A glutamate on a strand of the type II restriction enzyme MthTI is the focus of this binding site, and the starting design, a nanobody, wraps a loop around it. Every structure and binding outcome here comes from computation, with nothing measured.

Target sequence: MSNLLQAIMNIKSIQERNLGSYKGVQDSKNRMNQMGVTLEVFLKDAFCNTFDIENKDLVYSEYFSYLGNQNNPPDMILKGGDAVEVKKITGIKTSIQLNSSYPKSKLFVSDSRITEACKNCEDWEVKDIIYAIGTIPNRVLKLMFFVYGDCYAASPSIYQRIVEEVKGGLHSTGLEFSETNELGRINRVDPLGITDLRVRGMWIIKHPIKVFKNIIPPESIKNNNFNLIALMKAEKYKQFPKKDRKRIEAEDNIEVTDVKIKDPDNPAKLLDSVLVRYDEI

Starting nanobody: EVQLVESGGGVVQPGGSLRLSCAASGFTFKSYEMSWVRQAPGKGPEWVSRISGKGSYTLYADSVKGRFTISRDNSKNTLYLQMNSLRPEDTALYYCARWIYEDKTFDSSSQGTLVTVSS

Modelled complex:
Amino acid sequence: MSNLLQAIMNIKSIQERNLGSYKGVQDSKNRMNQMGVTLEVFLKDAFCNTFDIENKDLVYSEYFSYLGNQNNPPDMILKGGDAVEVKKITGIKTSIQLNSSYPKSKLFVSDSRITEACKNCEDWEVKDIIYAIGTIPNRVLKLMFFVYGDCYAASPSIYQRIVEEVKGGLHSTGLEFSETNELGRINRVDPLGITDLRVRGMWIIKHPIKVFKNIIPPESIKNNNFNLIALMKAEKYKQFPKKDRKRIEAEDNIEVTDVKIKDPDNPAKLLDSVLVRYDEI
Amino acid sequence: EVQLVESGGGVVQPGGSLRLSCAASGFTFKSYEMSWVRQAPGKGPEWVSRISGKGSYTLYADSVKGRFTISRDNSKNTLYLQMNSLRPEDTALYYCARWIYEDKTFDSSSQGTLVTVSS
Repeated sequence: MSNLLQAIMNIKSIQERNLGSYKGVQDSKNRMNQMGVTLEVFLKDAFCNTFDIENKDLVYSEYFSYLGNQNNPPDMILKGGDAVEVKKITGIKTSIQLNSSYPKSKLFVSDSRITEACKNCEDWEVKDIIYAIGTIPNRVLKLMFFVYGDCYAASPSIYQRIVEEVKGGLHSTGLEFSETNELGRINRVDPLGITDLRVRGMWIIKHPIKVFKNIIPPESIKNNNFNLIALMKAEKYKQFPKKDRKRIEAEDNIEVTDVKIKDPDNPAKLLDSVLVRYDEI
Repeated sequence: EVQLVESGGGVVQPGGSLRLSCAASGFTFKSYEMSWVRQAPGKGPEWVSRISGKGSYTLYADSVKGRFTISRDNSKNTLYLQMNSLRPEDTALYYCARWIYEDKTFDSSSQGTLVTVSS
């Protein structure tokens, strides 16, 4: 079975093989650029160690219980493991658009936006979710940030309270509304009655490099060829197989550091967390 | 319990050099980023330098860049600060701390070691 620690080590291995293992120095900056693949394919290959394999779909079926579509979260579920949501952005300071779905601390089988295939891919009720955020200026992957939802997003009740308050405000306007999963829908707003207004939440969250800048100083990343960063609770890190933890901790060019972060539900509280970094200069 | 013990301070003339040491115990030294902090007489604490757990990166305050070098030896649980081209304004109590807080808050402190730069 695969997990995030294995994916990190596989990314490190392919980066090193392409940059320094050949006779003659290579200028290529990362594997994604060299292979001409999407970020999602790169991440599937990272979990499966399939960067150089022709018939990847057979291996993917061994490691993933679910591979998603462009319209429904998550993008993938590891067999017996975490869900992964992939986000591509072109700027390191850009906020991440989440559209009509607020950020998730965990993924629940009851989430209305997941497919029946996703609900039925395993026997599960709740999963940890990894936001895999790739910063790709000029088609070169410069930053790969893995952050668990429970380090980054608040509990659903915090967002749901805001949704209910906004819905309540819309209903108090006296306009005609239809039943919807959106915040509201106002029909026939023009004289011909051919225009409807859809009121949807467009959720935006700050990039984790901005959120966690004090434990990840900009000076420590800005001139690097590639940075890989992962952030998780200490209790999540301890749940990975001991062999995987020992292997990643033994890597000379991977930093595994105990840090404290503010609780997304209450910034007066601190969470014991693990920060993993692989920085390619 | 976390213990940090500094040594290597003393009196030196401007332009001189000193090497500070910080012996750590009571925690897994290599799992923590470490900092040097100084406090001049009548002043508040000033961050000087920071080093990652395995030493893969270092950071320096602008006032000491090019003159000070932070390093660590994880086999000896020891943090170092090599201070060259010392100036009178470097006179301060120097101490080490773990860097683990998101907001630049230092986790722990110690007695420190006094550095005096005078002619």

That glutamate is the target's Glu255, hydrogen bonded by binder Ser52, Gly53, Lys54 and Ser56. Numbering runs sequentially along each chain and follows no antibody scheme. All edits are to the binder, and each mutant is made from and compared with the incumbent, the best design so far.

## Mutant 1: positions 52, 54 and 101

If we make S52R/K54R/Y101A, do we lose affinity? Ser52 and Lys54 hold target Glu255, and Lys54 also hydrogen bonds to the target backbone at Glu249, Glu251 and Ile254. Tyr101 rests against target Lys260 and Leu270.

Result: Yes, predicted affinity falls, and the incumbent stays. The mutant cannot be placed reliably on the target. Arginine may crowd the loop around Glu255, or alanine may remove useful packing, but the edits cannot be judged separately.

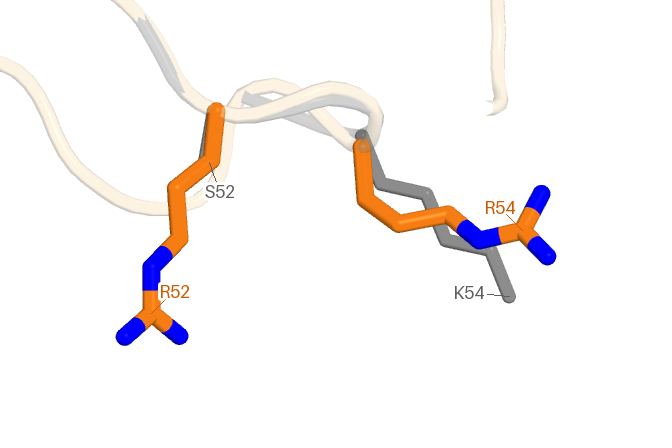
K54R and S52R, with the old binder laid onto the new pose, old side chains gray and new ones orange; target residues, blue in close-ups, are too distant to appear. Throughout, dashed lines are the polar contacts of just the one model drawn; the description keeps to bonds found in a majority of the models.

## Mutant 2: positions 33, 102 and 105 to 107

Does E33W/E102G/T105F/F106D/D107Q impair binding to the target? Glu33 only grazes target Thr257, while Glu102 lies against target Asn214 and bonds to it through its own backbone. The other three make no lasting contact.

Result: No, it improves predicted binding, and all five edits carry forward. Trp33 packs against target Pro217 and Thr257 and hydrogen bonds to the latter. Gly102 bonds backbone to backbone with Asn214, and positions 105 to 107 remain off the interface. Binder Trp99 also reaches Pro217 as Arg50 leaves it. Aromatic cover for the proline is a plausible benefit, though no edit is isolated.

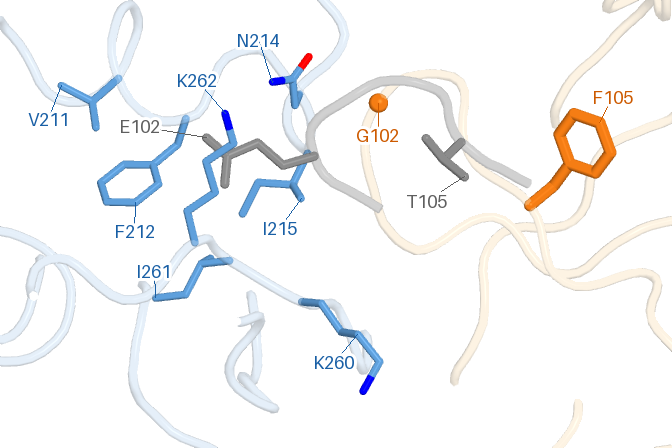
E102G and T105F, with target residues including Asn214, Ile215, Lys260 and Lys262.

## Mutant 3: positions 32 and 57

What is the predicted consequence of Y32K/Y57T for target engagement? Tyr32 leans on target Asp258. Tyr57 touches target Ser220, Glu255 and Arg277 and hydrogen bonds to Asp279.

Result: Probably much weaker engagement, so the edits are dropped. No dependable bound arrangement emerges. Losing two broad rings likely removes packing that a flexible lysine and a short threonine cannot supply, although either edit could be responsible.

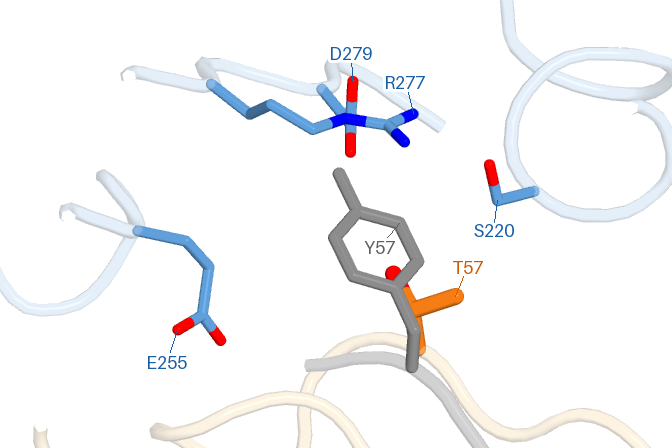
Y57T, with target Ser220, Glu255, Arg277 and Asp279.

## Mutant 4: positions 59 and 105

If we make L59Y/F105L, do we lose affinity? Leu59 sits against target Pro217 and Glu219, and Phe105 has no regular partner on the target.

Result: No, predicted affinity rises greatly, and this mutant becomes the incumbent. Tyr59 lies on Glu219 and Ser220 in a target helix, while Leu105 stays clear. Binder Trp47 now touches Glu219, and binder Arg50 forms a salt bridge with it and regains Pro217. Binder Tyr57 gives up Ser220 and its hydrogen bond to Asp279. The tyrosine at 59 may help organize its neighbours around Glu219, but the gain belongs to the pair of edits.

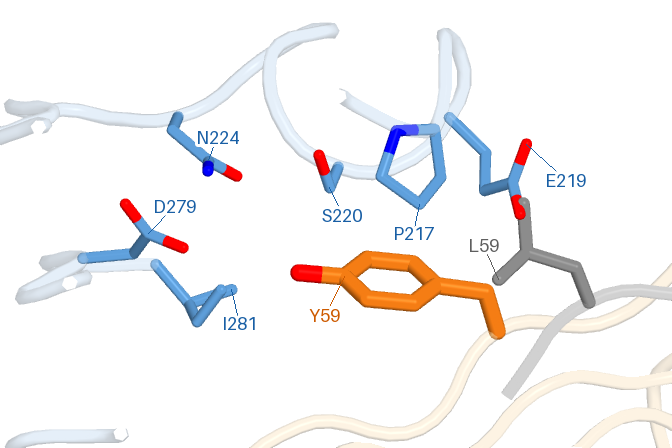
L59Y, with target residues including Pro217, Glu219 and Ser220.

## Mutant 5: positions 54, 99 and 100

Does K54M/W99Y/I100F impair binding? Lys54 bonds to target Glu255 and the backbone nearby, and Trp99 covers target Pro217. Ile100 touches target Val259 and Lys260 and pairs with the backbone of Lys260.

Result: Yes, predicted binding is severely impaired, and the incumbent stands. The model finds no trustworthy pose. Methionine cannot donate the hydrogen bonds that lysine's amino group offers to backbone carbonyls, which is one possible cause among the three edits.

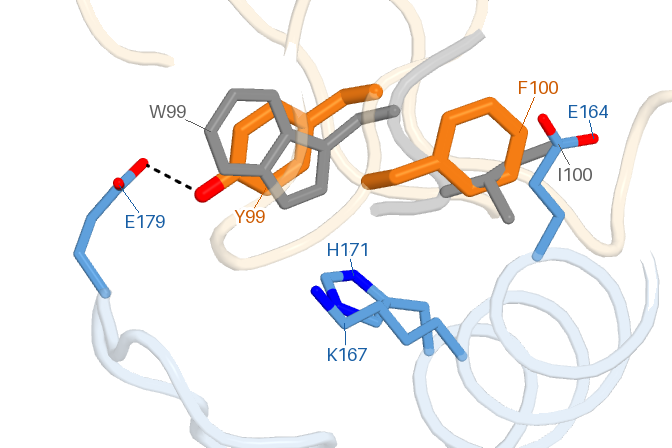
W99Y and I100F, with the old binder laid onto the new pose, beside target Glu164, Lys167, His171 and Glu179.

## Mutant 6: position 100

What should I100F alone do to target engagement? Ile100 lies along the target strand at Val259 and Lys260, held by a backbone hydrogen bond.

Result: Much weaker engagement is predicted, and the edit is not kept. Phe100 retains the same contacts, while binder Trp33 adds target Ser220 and binder Tyr57 adds target Ile281. These contacts do not explain the loss.

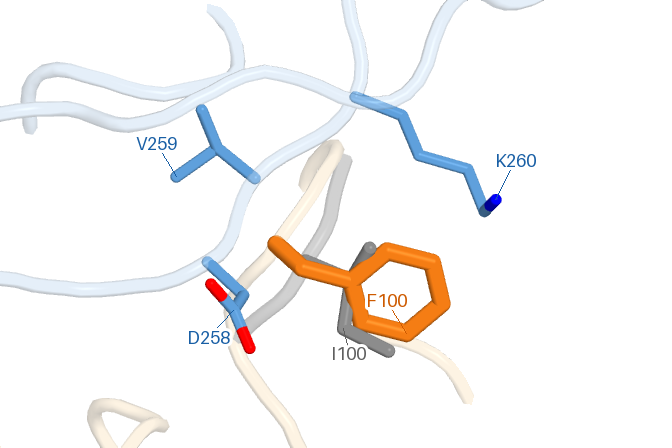
I100F, with target Asp258, Val259 and Lys260.

## Mutant 7: methionine at 105

If we make L105M, do we lose affinity? Leu105 makes no sustained contact with the target.

Result: No, predicted affinity is roughly kept, and the incumbent stays. Met105 reaches target Leu270, and binder Trp99 picks up target Ile216. This extra hydrophobic contact seems to add little.

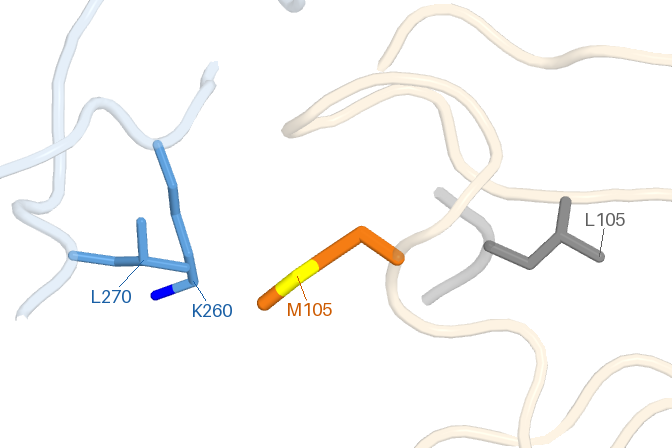
L105M, with the old binder laid onto the new pose, near target Lys260 and Leu270.

## Mutant 8: phenylalanine at 105

Does L105F impair binding? It restores the earlier phenylalanine where Leu105 sits clear of the target.

Result: Yes, predicted binding is impaired, so leucine remains. Phe105 finds no stable partner either, and binder Trp33 gains target Ser220, leaving the decline unexplained by contacts. The reversal suggests that F105L supplies part of the gain in mutant 4.

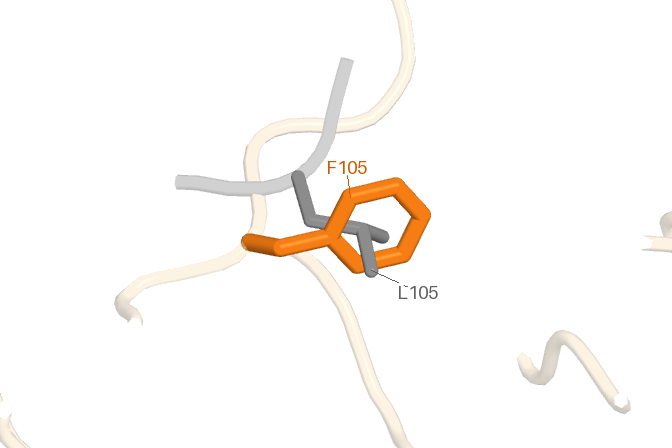
L105F, with no target residue near enough to draw.

## Mutant 9: positions 30, 31, 100, 104 and 105

What does K30S/S31K/I100F/K104T/L105M mean for target engagement? Ser31 pairs backbone to backbone with target Asp258. Ile100 does so with target Lys260 and packs against it and Val259. The others have no persistent contact.

Result: Stronger engagement is predicted, and all five edits enter the incumbent. Lys31 keeps the backbone bond and now also lies against Asp258. Phe100 keeps its hold on Lys260 but not Val259, and Ser30, Thr104 and Met105 stay off the target. A positive charge at 31 may suit this acidic patch. Since I100F alone does so poorly, its effect apparently depends on the surrounding sequence.

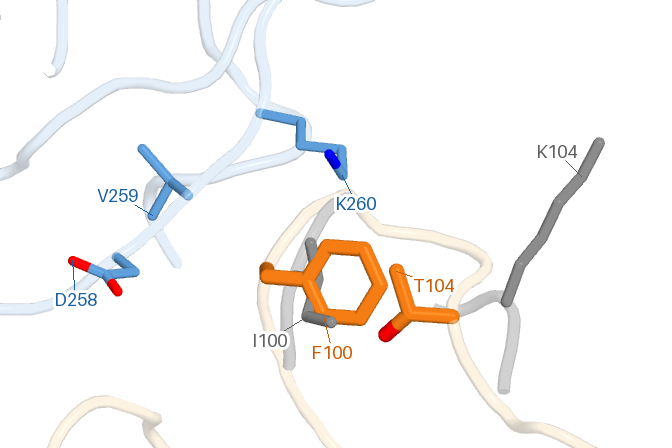
I100F and K104T, with target Asp258, Val259 and Lys260.

## Mutant 10: positions 104 and 105

If we make T104K/M105L, do we lose affinity? This undoes two of the latest edits, at residues that do not steadily touch the target.

Result: No, predicted affinity is about the same, and the incumbent is retained. Lys104 stays free and Leu105 just brushes target Leu270. Binder Lys31 gains a salt bridge to target Glu249, and Trp99 meets target Ile216. This mutant differs from mutant 6 only by K30S/S31K, which points to that pair as the reason Phe100 is now tolerated.

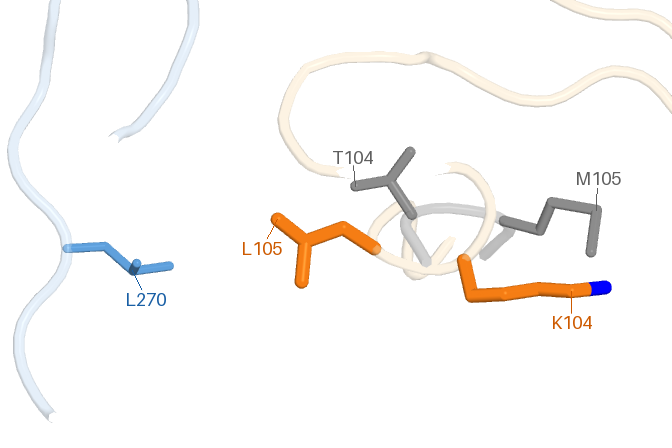
M105L and T104K, with the old binder laid onto the new pose, near target Leu270.

## Mutant 11: position 105 again

Does M105F impair binding? Met105 has no consistent partner on the target.

Result: No, predicted binding is left essentially intact, and the incumbent stays. Phe105 also remains off the interface. The cost of phenylalanine in mutant 8 therefore seems specific to that background.

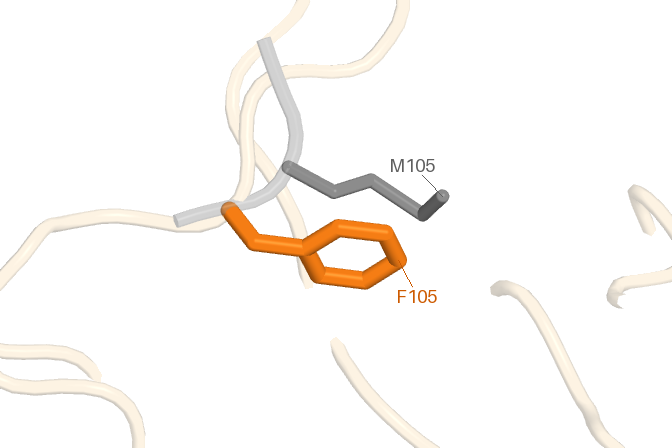
M105F, with no target residue within drawing range.

## Mutant 12: aspartate at 100

How is F100D expected to affect target engagement? Phe100 rests on target Lys260 and shares a backbone hydrogen bond with it.

Result: Probably no real change in predicted engagement, so Phe100 stays. Asp100 keeps the backbone bond but loses the packing, and binder Tyr101 now touches Lys260. In this background the backbone pairing may matter more than the side chain, though mutant 6 shows that the bond alone is no guarantee.

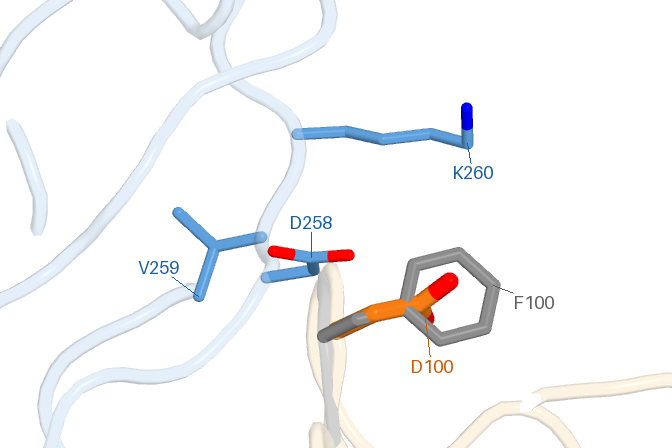
F100D, with target Asp258, Val259 and Lys260.

## Mutant 13: positions 52 and 101

If we make S52K/Y101E, do we lose affinity? Ser52 touches and hydrogen bonds to target Glu255, and Tyr101 lies against target Asn214, Lys262 and Leu270.

Result: Yes, predicted affinity falls sharply, and both edits are discarded. No convincing complex is modelled. Each new charge looks complementary to a nearby target residue, but lysine may not fit where serine does, and glutamate lacks tyrosine's packing surface. As in mutant 1, the two positions change together, so neither can be singled out.

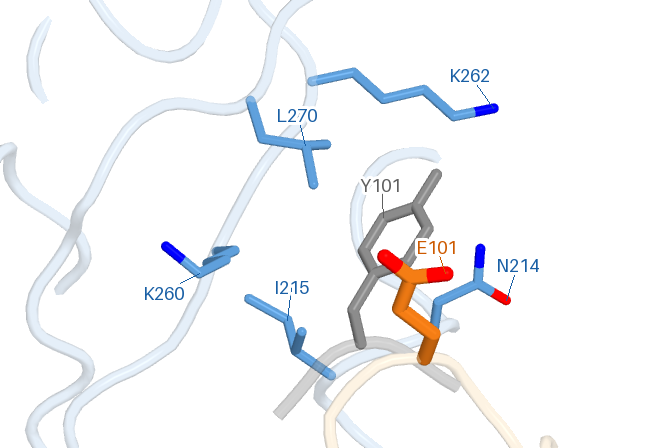
Y101E, with target Asn214, Ile215, Lys260, Lys262 and Leu270.

## Mutant 14: positions 104 and 105 again

Does T104K/M105F impair binding? Neither Thr104 nor Met105 holds on to the target.

Result: No, predicted binding is about unchanged, and the incumbent stays. Lys104 and Phe105 make no lasting contact either, which likely explains the tolerance.

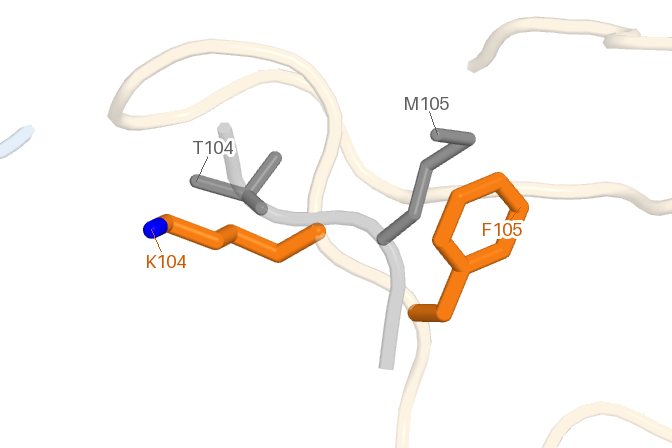
T104K and M105F, with no target residue close enough to show.

## What does this target want from a binder?

The best design overall is mutant 9, which has a confidently modelled interface and is predicted to bind far better than the start. Its net edits are K30S/S31K/E33W/L59Y/I100F/E102G/K104T/T105M/F106D/D107Q.

Final sequence: EVQLVESGGGVVQPGGSLRLSCAASGFTFSKYWMSWVRQAPGKGPEWVSRISGKGSYTYYADSVKGRFTISRDNSKNTLYLQMNSLRPEDTALYYCARWFYGDTMDQSSSQGTLVTVSS

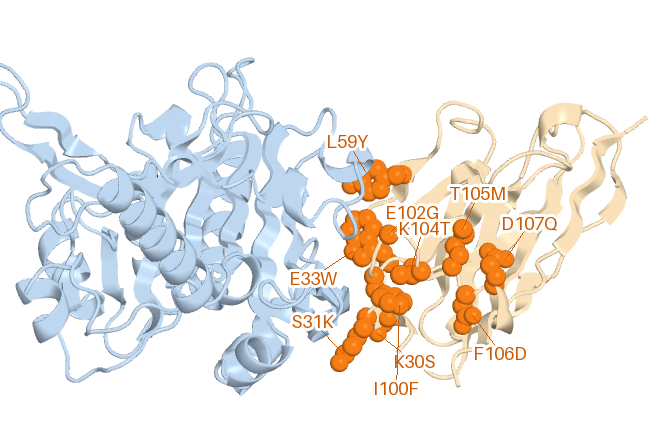
The whole final complex, with the target pale blue, the binder pale orange and the side chains that differ from the start as orange spheres.

The predictions favor a compact, hydrogen-bonding loop around target Glu255: small Ser52, Gly53 and Ser56, with Lys54 reaching the neighbouring target backbone. Over target Pro217, Glu219 and Ser220, they favor the binder's aromatic Trp33, Trp47, Tyr59 and Trp99, with Arg50 countering the charge of Glu219.

Backbone hydrogen bonds tie binder positions 31, 100 and 102 to target Asp258, Lys260 and Asn214, respectively. With Ser30 and Lys31 present, position 100 accepts phenylalanine or aspartate, whereas phenylalanine without that pair is strongly disfavored. Positions 104 and 105 are largely permissive, although Phe105 costs something in one background.

The predictions argue against long, charged residues at 52, replacing Lys54, and removing the rings of Tyr32, Tyr57 or Tyr101. Each of these cautions rests on combined edits, but together they suggest that an opposite charge is a poor trade for close packing and well-placed hydrogen bonds.